Client: The target is an HTH merR-type domain-containing protein from Clostridium, and the binder is a minibinder of 83 residues.
Target sequence: MSDIKLISIKELATRWGKDEGTIRRYIREGVLAPCTNVPGIMFHPDIIERMEGVNINPMSPIERRNLVNQINLLKKENESLKNILGNILSESSKVINLINLKE
Starting design: SKETKIKILKKIIAILIKAIRSIQKEVDDIIAESEELLKGNFDSEAKKKVIKGIKKIRALNKKLRALEKQLTKVRKQLKAAEA

In silico complex, binder last:
């Protein structure tokens, strides 16, 4: 849930310098898809920005970089754990050759 | 008896090893999925998945540390029982 302000046909027409009828034609032609389950004809700003080439990635470069950095940090932490566990698993695997006795 | 205790400890070690290997694979899978999502068309759905994945990896890494400590403890108990 966010404070996303949907864009009306009137607002989009003004934004693109077009008649409202032209925006309606874009909808009929399948160029432009309005939101579903919303009263009236409204557009999600992310879709409009993508069409305009303003937002090539739907998420900001800063947000994306932050998530990439978090993943890379967790990868390094996990790799350290794999190294620590590697010796323990090797030593413990000698013990588990008795697993066949479980059955 | 001593023999019964050794059997139980070896079974516990086998369970811990299996859990550790399963969690390691799960972390690898989540990282691979998250990296793929971050490279593609990153919409709000993909963002939610990556954030959820980050939380999961943190929890799984913490669980791996706990399992390592448990395995170390049980290994010591086995050595003592076998002496």
């Amino acid at each position: 849930m966010s404070d996303i302000k949907l864009i009306s046909i009137k607002e989009l027409a003004t934004r693109w310098g077009k008649d409202e009828g032209t925006i309606r034609r874009y909808i009929r032609e399948g160029v432009l898809a309005p939101c579903t389950n919303v009263p009236g004809i409204m557009f999600h700003p992310d879709i409009i920005e993508r069409m305009e080439g303003v937002n090539i990635n739907p998420m900001s470069p800063i947000e994306r970089r932050n998530l990439v950095n978090q993943i890379n940090l967790l990868k390094k932490e996990n790799e350290s754990l794999k190294n620590i566990l590697g010796n323990i698993l090797s030593e413990s695997s000698k013990v588990i050759n008795l697993i066949n006795l479980k059955e | 008896s001593k023999e019964t205790k050794i059997k139980i400890l070896k079974k516990i070690i086998a369970i811990l090893i299996k859990a550790i290997r399963s969690i390691q694979k799960e972390v690898d899978d989540i990282i691979a999925e998250s990296e793929e999502l971050l490279k593609g068309n990153f919409d709000s759905e993909a963002k939610k998945k990556v954030i959820k994945g980050i939380k999961k990896i943190r929890a799984l890494n913490k669980k791996l540390r706990a399992l390592e400590k448990q395995l170390t403890k049980v290994r010591k108990q086995l050595k003592a029982a076998e002496a």
How does the starting design sit, and what kind of evidence is this?

Consultant: The binder is two helices joined by a short loop, lying along the target's long last helix. Helix 1 runs opposite to that helix, with binder Leu38 near target Val68 and binder Lys10 near target Val95. Helix 2 runs alongside it, from binder Lys47 at target Glu63 to binder Arg75 at target Ile88. Greasy binder side chains cover target Leu67, Leu74, Leu81 and Leu85, while charged ones pair around them, such as binder Arg65 with target Glu77. In the loop, binder Phe42 covers target Met59 and Leu67. Structures and outcomes alike are computed here, not measured in a laboratory.

Client: The first candidate carries R58H and N61R, both in helix 2. How does it fare?

Consultant: Arg58 hydrogen-bonds to target Gln70 and packs on target Leu74. Asn61 hydrogen-bonds to target Asn78 and lies against target Leu81. The candidate is inferior by the score, so the starting design stays the current lead. His58 keeps only a faint contact with target Leu74. Arg61 gains a salt bridge with target Glu77 but loses Asn78, and the pose shifts. Perhaps the new charge pair doesn't repay the lost polar contacts.

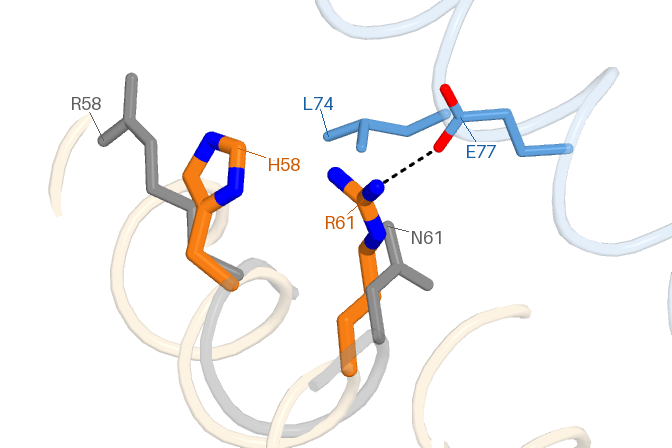
R58H and N61R beside target Leu74 and Glu77, with the old side chains in gray, the new ones in orange and the target's residues in blue. Throughout, dashed lines are the polar contacts of just the one model drawn; the text counts only contacts that most of the models share.

Client: Next come Q24D in helix 1 and E68Q in helix 2.

Consultant: Gln24 only grazes target Lys82, Leu85 and Leu89, while Glu68 packs on target Ile84, Leu85 and Ile88. Together the replacements are predicted to be harmful, and the lead is unchanged. Asp24 now rests on target Lys82. The Gln68 side chain hydrogen-bonds to the backbone of target Leu81 but leaves its three earlier partners. That lost greasy contact may matter, though the pair can't be separated.

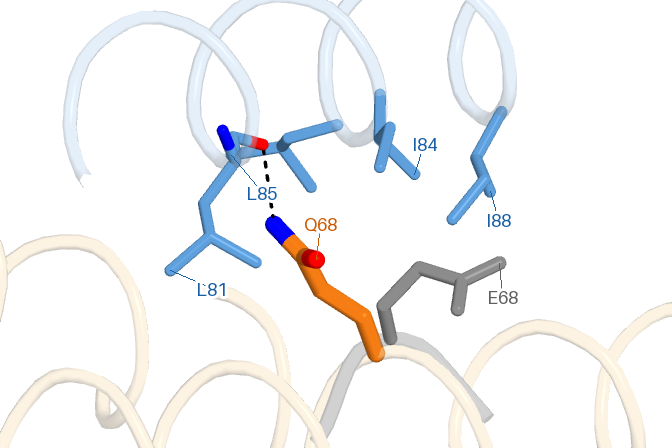
E68Q beside target Leu81, Ile84, Leu85 and Ile88.

Client: What about I17A in helix 1 with I54V in helix 2?

Consultant: Ile17 packs on target Leu89, Ser92 and Ile96, and Ile54 on target Gln70, Ile71 and Leu74. This candidate is superior by the score and becomes the current lead. Ala17 keeps only Leu89, whereas Val54 holds all three of its partners. Elsewhere, binder Gln24 gains a hydrogen bond to target Asn78. Smaller side chains may let the helices settle better, but neither replacement is isolated.

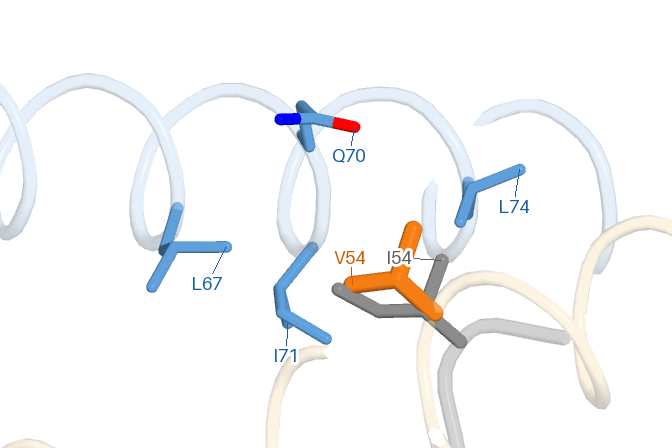
I54V beside target Leu67, Gln70, Ile71 and Leu74.

Client: On that lead, try D28E in helix 1 with L64H and L71V in helix 2.

Consultant: Asp28 forms a salt bridge with target Lys82, Leu64 packs on target Leu81 and Leu85, and Leu71 covers target Ile88 and Leu89. The trio is far inferior by the score, and the lead stands. The model can't place this binder reliably, so there are no new contacts to interpret. Polar His64 in a greasy stretch is one plausible cause, not a proven one.

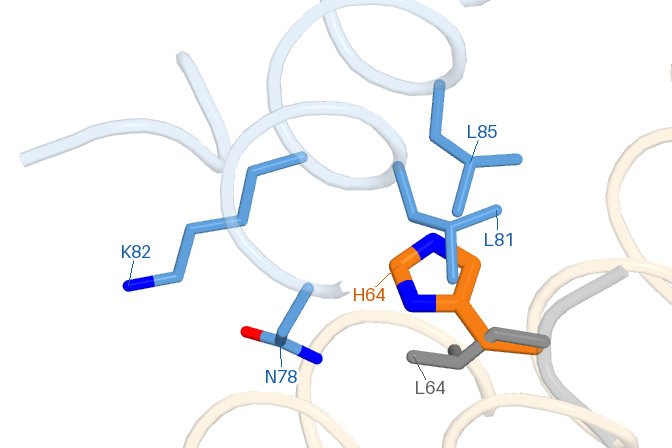
L64H, laid onto the earlier pose, beside target Asn78, Leu81, Lys82 and Leu85.

Client: And R58F, N61E and E68Y, all in helix 2?

Consultant: In the lead, Arg58 and Glu68 touch much what they did at the start, and the Asn61 side chain also hydrogen-bonds to the backbone of target Leu74. The set is predicted to be very harmful, so it's dropped. Phe58 keeps target Leu74 but loses Gln70. Tyr68 actually gains contacts, reaching target Leu81 and Ile88. Glu61, however, sits close to target Glu77, and repulsion between like charges may contribute.

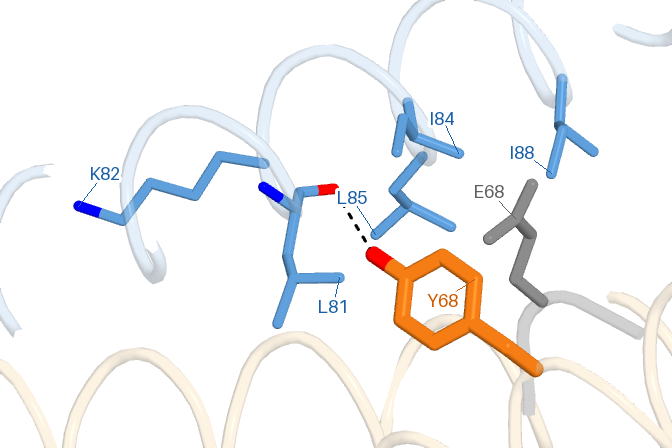
E68Y beside target Leu81, Lys82, Ile84, Leu85 and Ile88.

Client: Consider D28I in helix 1 and R75K in helix 2.

Consultant: Asp28 pairs with target Lys82, and Arg75 with target Glu91. The two replacements are predicted to be harmless, with no real change in score, and the lead is kept. Ile28 finds no steady partner, while Lys75 retains the salt bridge to Glu91. Position 75 probably tolerates the swap because the positive charge survives.

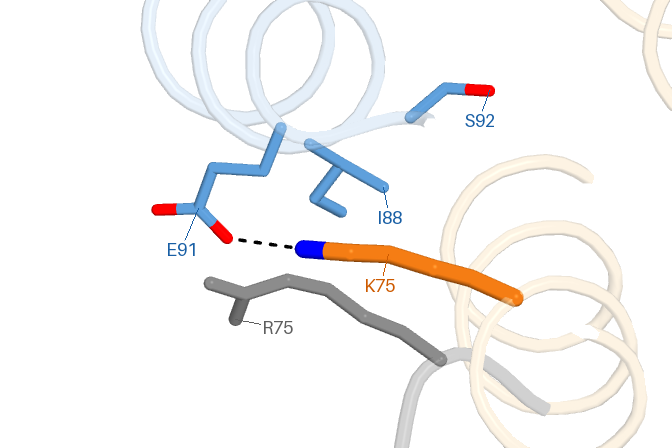
R75K beside target Ile88, Glu91 and Ser92.

Client: Now R21M and Q24N in helix 1, plus N61E in helix 2.

Consultant: Arg21 has no steady contact. Gln24 hydrogen-bonds to target Asn78 and packs on target Lys82, and Asn61 bonds to target Asn78 and the Leu74 backbone. By the score the candidate is inferior, and the lead holds. Met21 still touches nothing, and Asn24 loses its bond to Asn78. Glu61 keeps its packing but again lies near target Glu77, so like charges may be part of the cost.

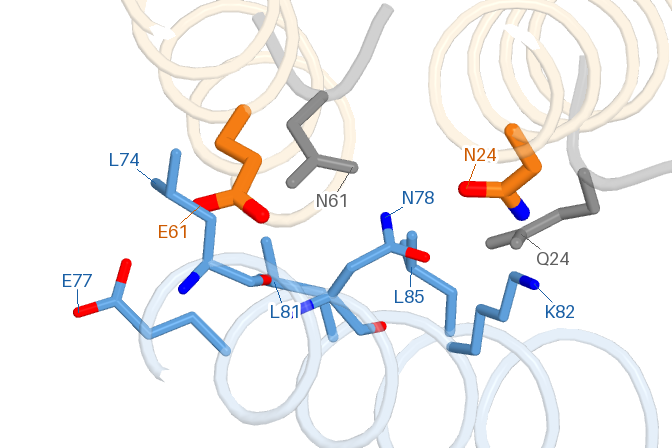
Q24N and N61E beside target Leu74, Glu77, Asn78, Leu81, Lys82 and Leu85.

Client: Does helix 1 accept V27L and L38Q?

Consultant: Val27 packs on target Asn78. Leu38 packs on target Val68, and its backbone hydrogen-bonds to target Arg64. The pair is predicted to be harmful and isn't adopted. Leu27 only skims Asn78, while Gln38 keeps both old contacts and adds target Ile71. Those contacts don't explain the loss well; a polar side chain against greasy Val68 and Ile71 is a possible reason.

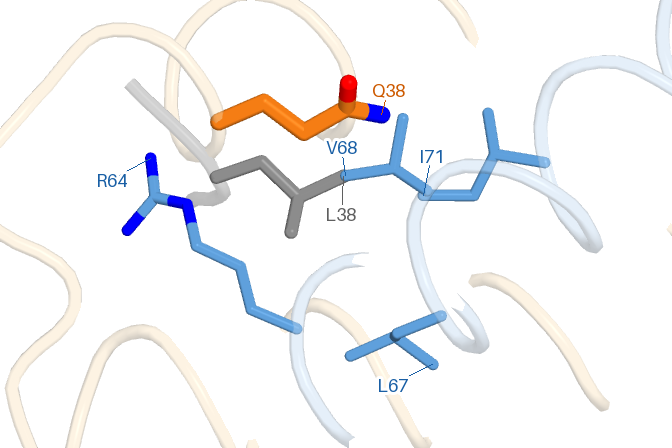
L38Q beside target Arg64, Leu67, Val68 and Ile71.

Client: Then A17S and I20F in helix 1, with L71R in helix 2?

Consultant: Ala17 packs on target Leu89, Ile20 on target Leu85, and Leu71 on target Ile88 and Leu89. This candidate is far inferior by the score, leaving the lead in place. Its predicted pose is too uncertain to yield contacts. A charged Arg71 facing greasy Ile88 and Leu89 is a likely suspect, but any of the three could be at fault.

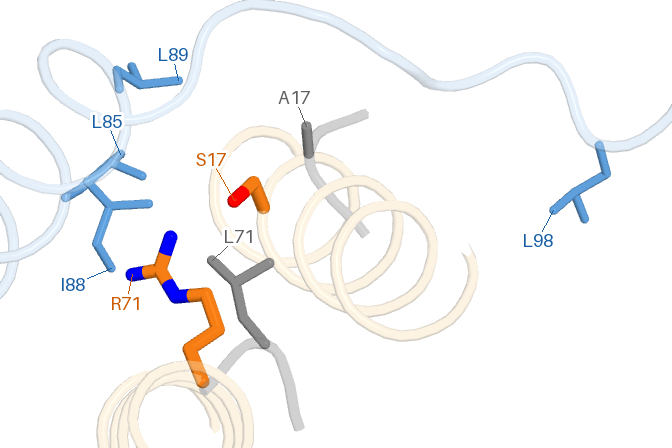
A17S and L71R beside target Leu85, Ile88, Leu89 and Leu98.

Client: S34F in helix 1 and K47E in helix 2 come next.

Consultant: Ser34 packs on target Ile71, and Lys47 makes a salt bridge with target Glu63. The combination is inferior by the score, so nothing is carried forward. Phe34 still meets Ile71, but Glu47 touches only target Met59. Nearby, binder Leu38 loses target Arg64 and Val68. Putting a negative charge where Lys47 paired with Glu63 probably hurts, though Phe34 may share the blame.

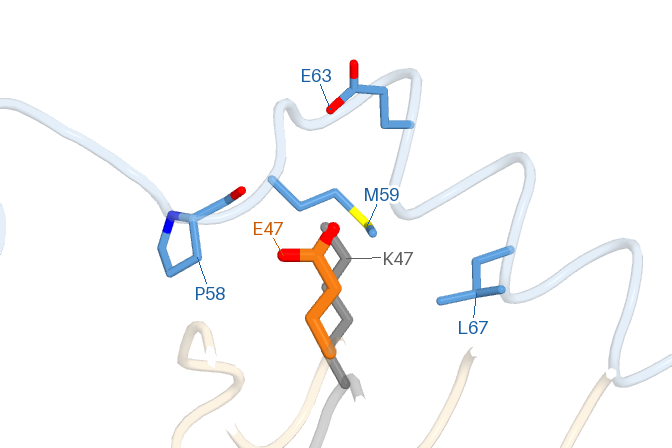
K47E beside target Pro58, Met59, Glu63 and Leu67.

Client: How about D28E in helix 1 with R58S in helix 2?

Consultant: Asp28 bridges to target Lys82, and Arg58 bonds to target Gln70 while covering target Leu74. The change is predicted to be harmless, and the lead stays as it is. Glu28 keeps the salt bridge, as its matching charge would suggest. Ser58 loses Gln70 and nearly all of Leu74, yet binder Asn61 gains a hydrogen bond to target Glu77, which may compensate.

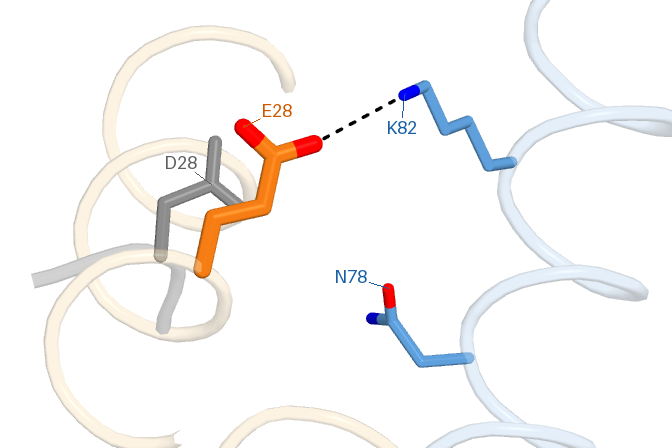
D28E beside target Asn78 and Lys82.

Client: Helix 2 now takes I57L and E82A.

Consultant: Ile57 packs on target Leu74, while Glu82 has no steady contact. The candidate is superior by the score and becomes the current lead. Leu57 still covers Leu74, and Ala82 now packs on target Ile99. Binder Lys10 gains a hydrogen bond to target Asn100, although Asp28 loses its salt bridge. Trading a charge for a small nonpolar side chain near Ile99 may help, but the two aren't tested apart.

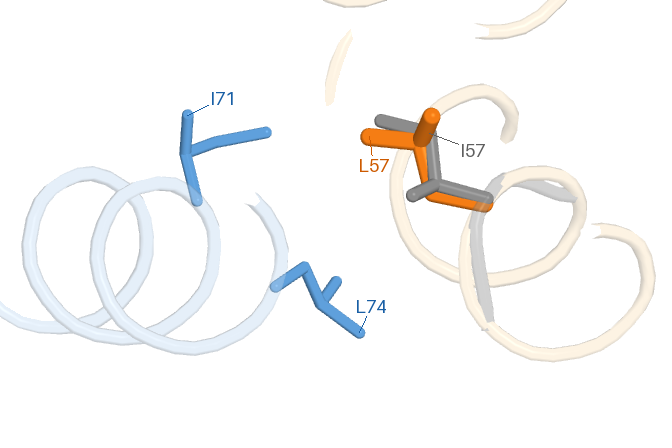
I57L beside target Ile71 and Leu74.

Client: What do E35P in helix 1 and I51Y with K79W in helix 2 do?

Consultant: Glu35 makes a salt bridge with target Lys75, Ile51 packs on target Leu67, and Lys79 barely reaches target Val95. The trio is predicted to be harmful and is set aside. Tyr51 gains a hydrogen bond to target Glu63, and Trp79 packs on Val95, but Pro35 touches nothing. Proline tends to disrupt helices, so E35P is the likeliest culprit.

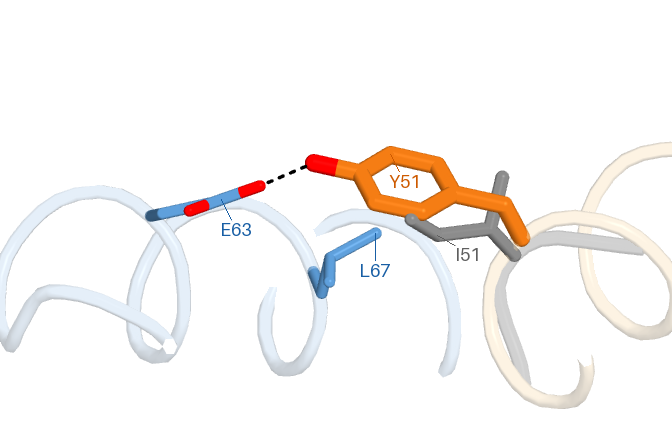
I51Y beside target Glu63 and Leu67.

Client: Try K10V in helix 1 with L64I and L71F in helix 2.

Consultant: Lys10 packs on target Ile96 and hydrogen-bonds to target Asn100. Leu64 covers target Leu85, and Leu71 covers target Ile88 and Leu89. By the score this is inferior to the current lead, which remains. Val10 loses Asn100, Ile64 moves to target Leu81, and Phe71 adds Leu85. The lost polar contact at Asn100 may count, since valine can't replace it.

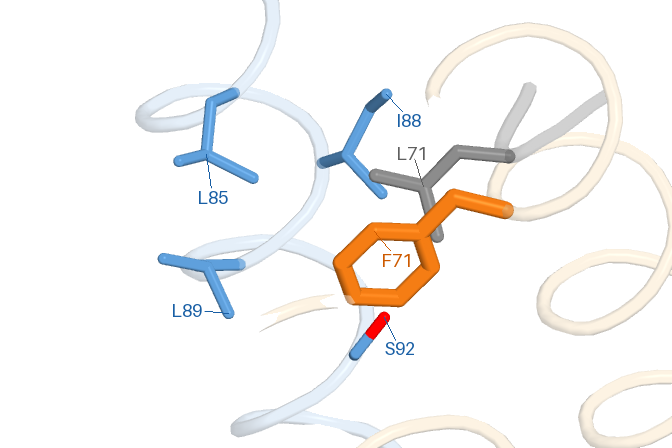
L71F beside target Leu85, Ile88, Leu89 and Ser92.

Client: D43P in the loop, together with E68Q in helix 2?

Consultant: Asp43 has no steady contact, and Glu68 packs on target Ile84 and Leu85. The replacements are predicted to be harmless, so the lead doesn't change. Pro43 also touches nothing, and Gln68 keeps both partners. Glutamine is close to glutamate in size, which fits the flat result.

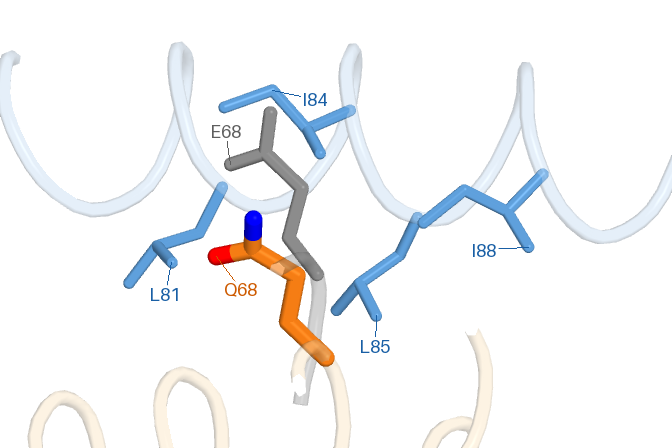
E68Q beside target Leu81, Ile84, Leu85 and Ile88.

Client: And I51L with N61W in helix 2?

Consultant: Ile51 packs on target Leu67. Asn61 now hydrogen-bonds to target Glu77, Asn78 and the Leu74 backbone. The pair is far inferior by the score and is rejected. Leu51 keeps Leu67, but Trp61 only packs on target Glu77 and Leu81. Its bulky aromatic ring probably can't stand in for asparagine's polar contacts.

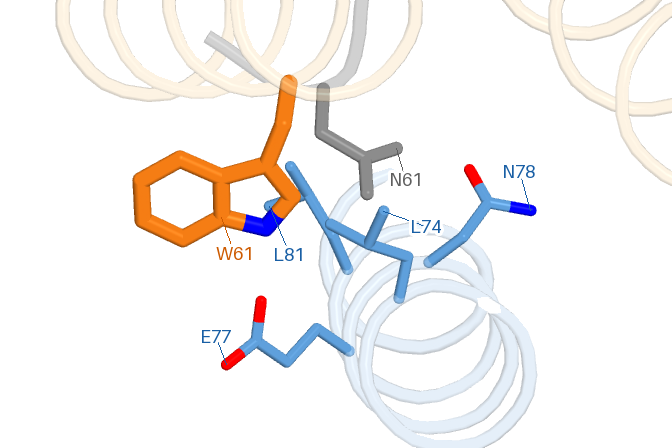
N61W beside target Leu74, Glu77, Asn78 and Leu81.

Client: Next are I20Q in helix 1, F42H in the loop and R75H in helix 2.

Consultant: Ile20 packs on target Leu85, Phe42 on target Arg64 and Leu67, and Arg75 on target Ile88 with a salt bridge to target Glu91. The trio is superior by the score and becomes the current lead. Gln20 keeps Leu85. His42 hydrogen-bonds to target Arg64 and packs on target Met59, with a backbone bond there too. His75 exchanges the salt bridge for a hydrogen bond to target Ser92. The added polar contacts may help, but credit can't be divided.

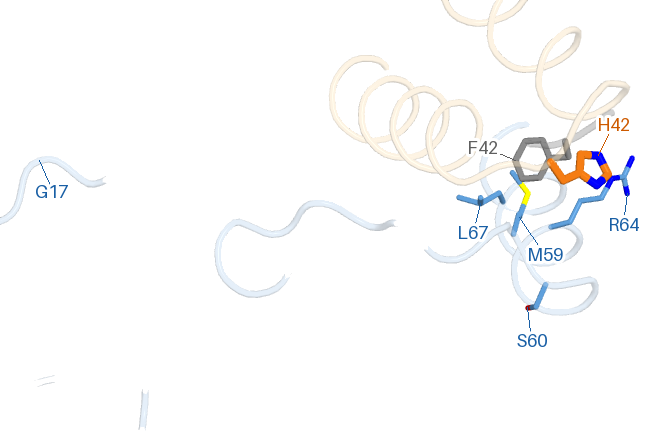
F42H beside target Gly17, Met59, Ser60, Arg64 and Leu67.

Client: What follows from R65E and E68Q in helix 2?

Consultant: Arg65 forms a salt bridge with target Glu77 and packs on target Leu81, while Glu68 rests on target Ile84 and Leu85. They're predicted to be harmless, and the lead stays. Gln68 keeps its contacts. Glu65 keeps Leu81 but places like charge near Glu77, so the flat result is surprising and the contacts don't explain it.

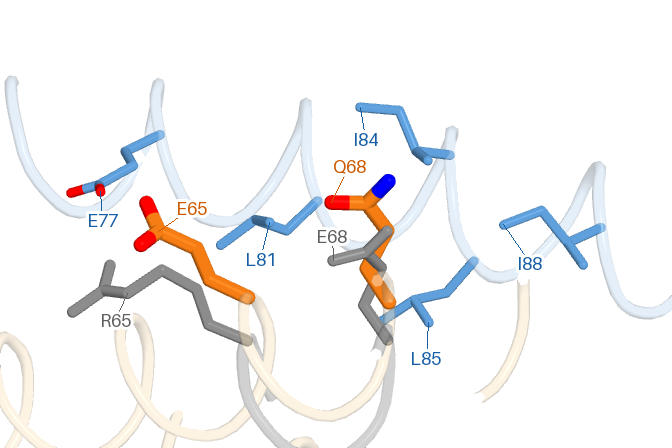
R65E and E68Q beside target Glu77, Leu81, Ile84, Leu85 and Ile88.

Client: Which design finishes on top?

Consultant: The current lead does, carrying I17A, I20Q, F42H, I54V, I57L, R75H and E82A. It is far superior to the starting design by the score.
Final design: SKETKIKILKKIIAILAKAQRSIQKEVDDIIAESEELLKGNHDSEAKKKVIKGVKKLRALNKKLRALEKQLTKVHKQLKAAAA

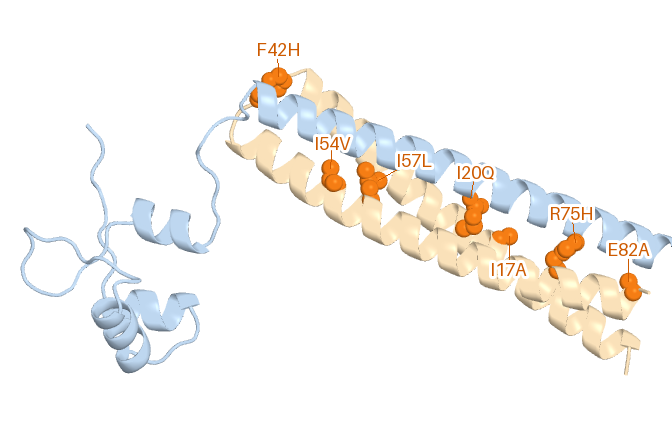
The whole final complex, with the target in pale blue, the binder in pale orange and the side chains that differ from the start as orange spheres.

Client: So what does this target want from a binder?

Consultant: The predictions favor a greasy core flanked by matched polar contacts. Binder Val50, Ile51, Val54, Leu57, Leu64 and Leu71 cover the target's stripe from Leu67 to Leu89. At 64 and 71, every replacement tried sits in a losing group, so leucine is the safer choice. On helix 1, Ala17 and Gln20 belong to winning groups, so that face doesn't need large greasy side chains throughout.

Asn61 looks like the key polar position: arginine, glutamate and tryptophan there all come in losing candidates, though never alone. The predictions also favor Lys47 opposite target Glu63, Glu35 opposite target Lys75, Lys10 near target Asn100 and His42 beside target Arg64. Positions 28 and 68 look forgiving, and so does 65 on a single test. Position 58 accepts serine, though histidine and phenylalanine there come in losing groups.

What to avoid, with the doubt that grouped replacements leave, is proline within helix 1, polar or charged side chains at 64 and 71, and negative charge at 47 or 61.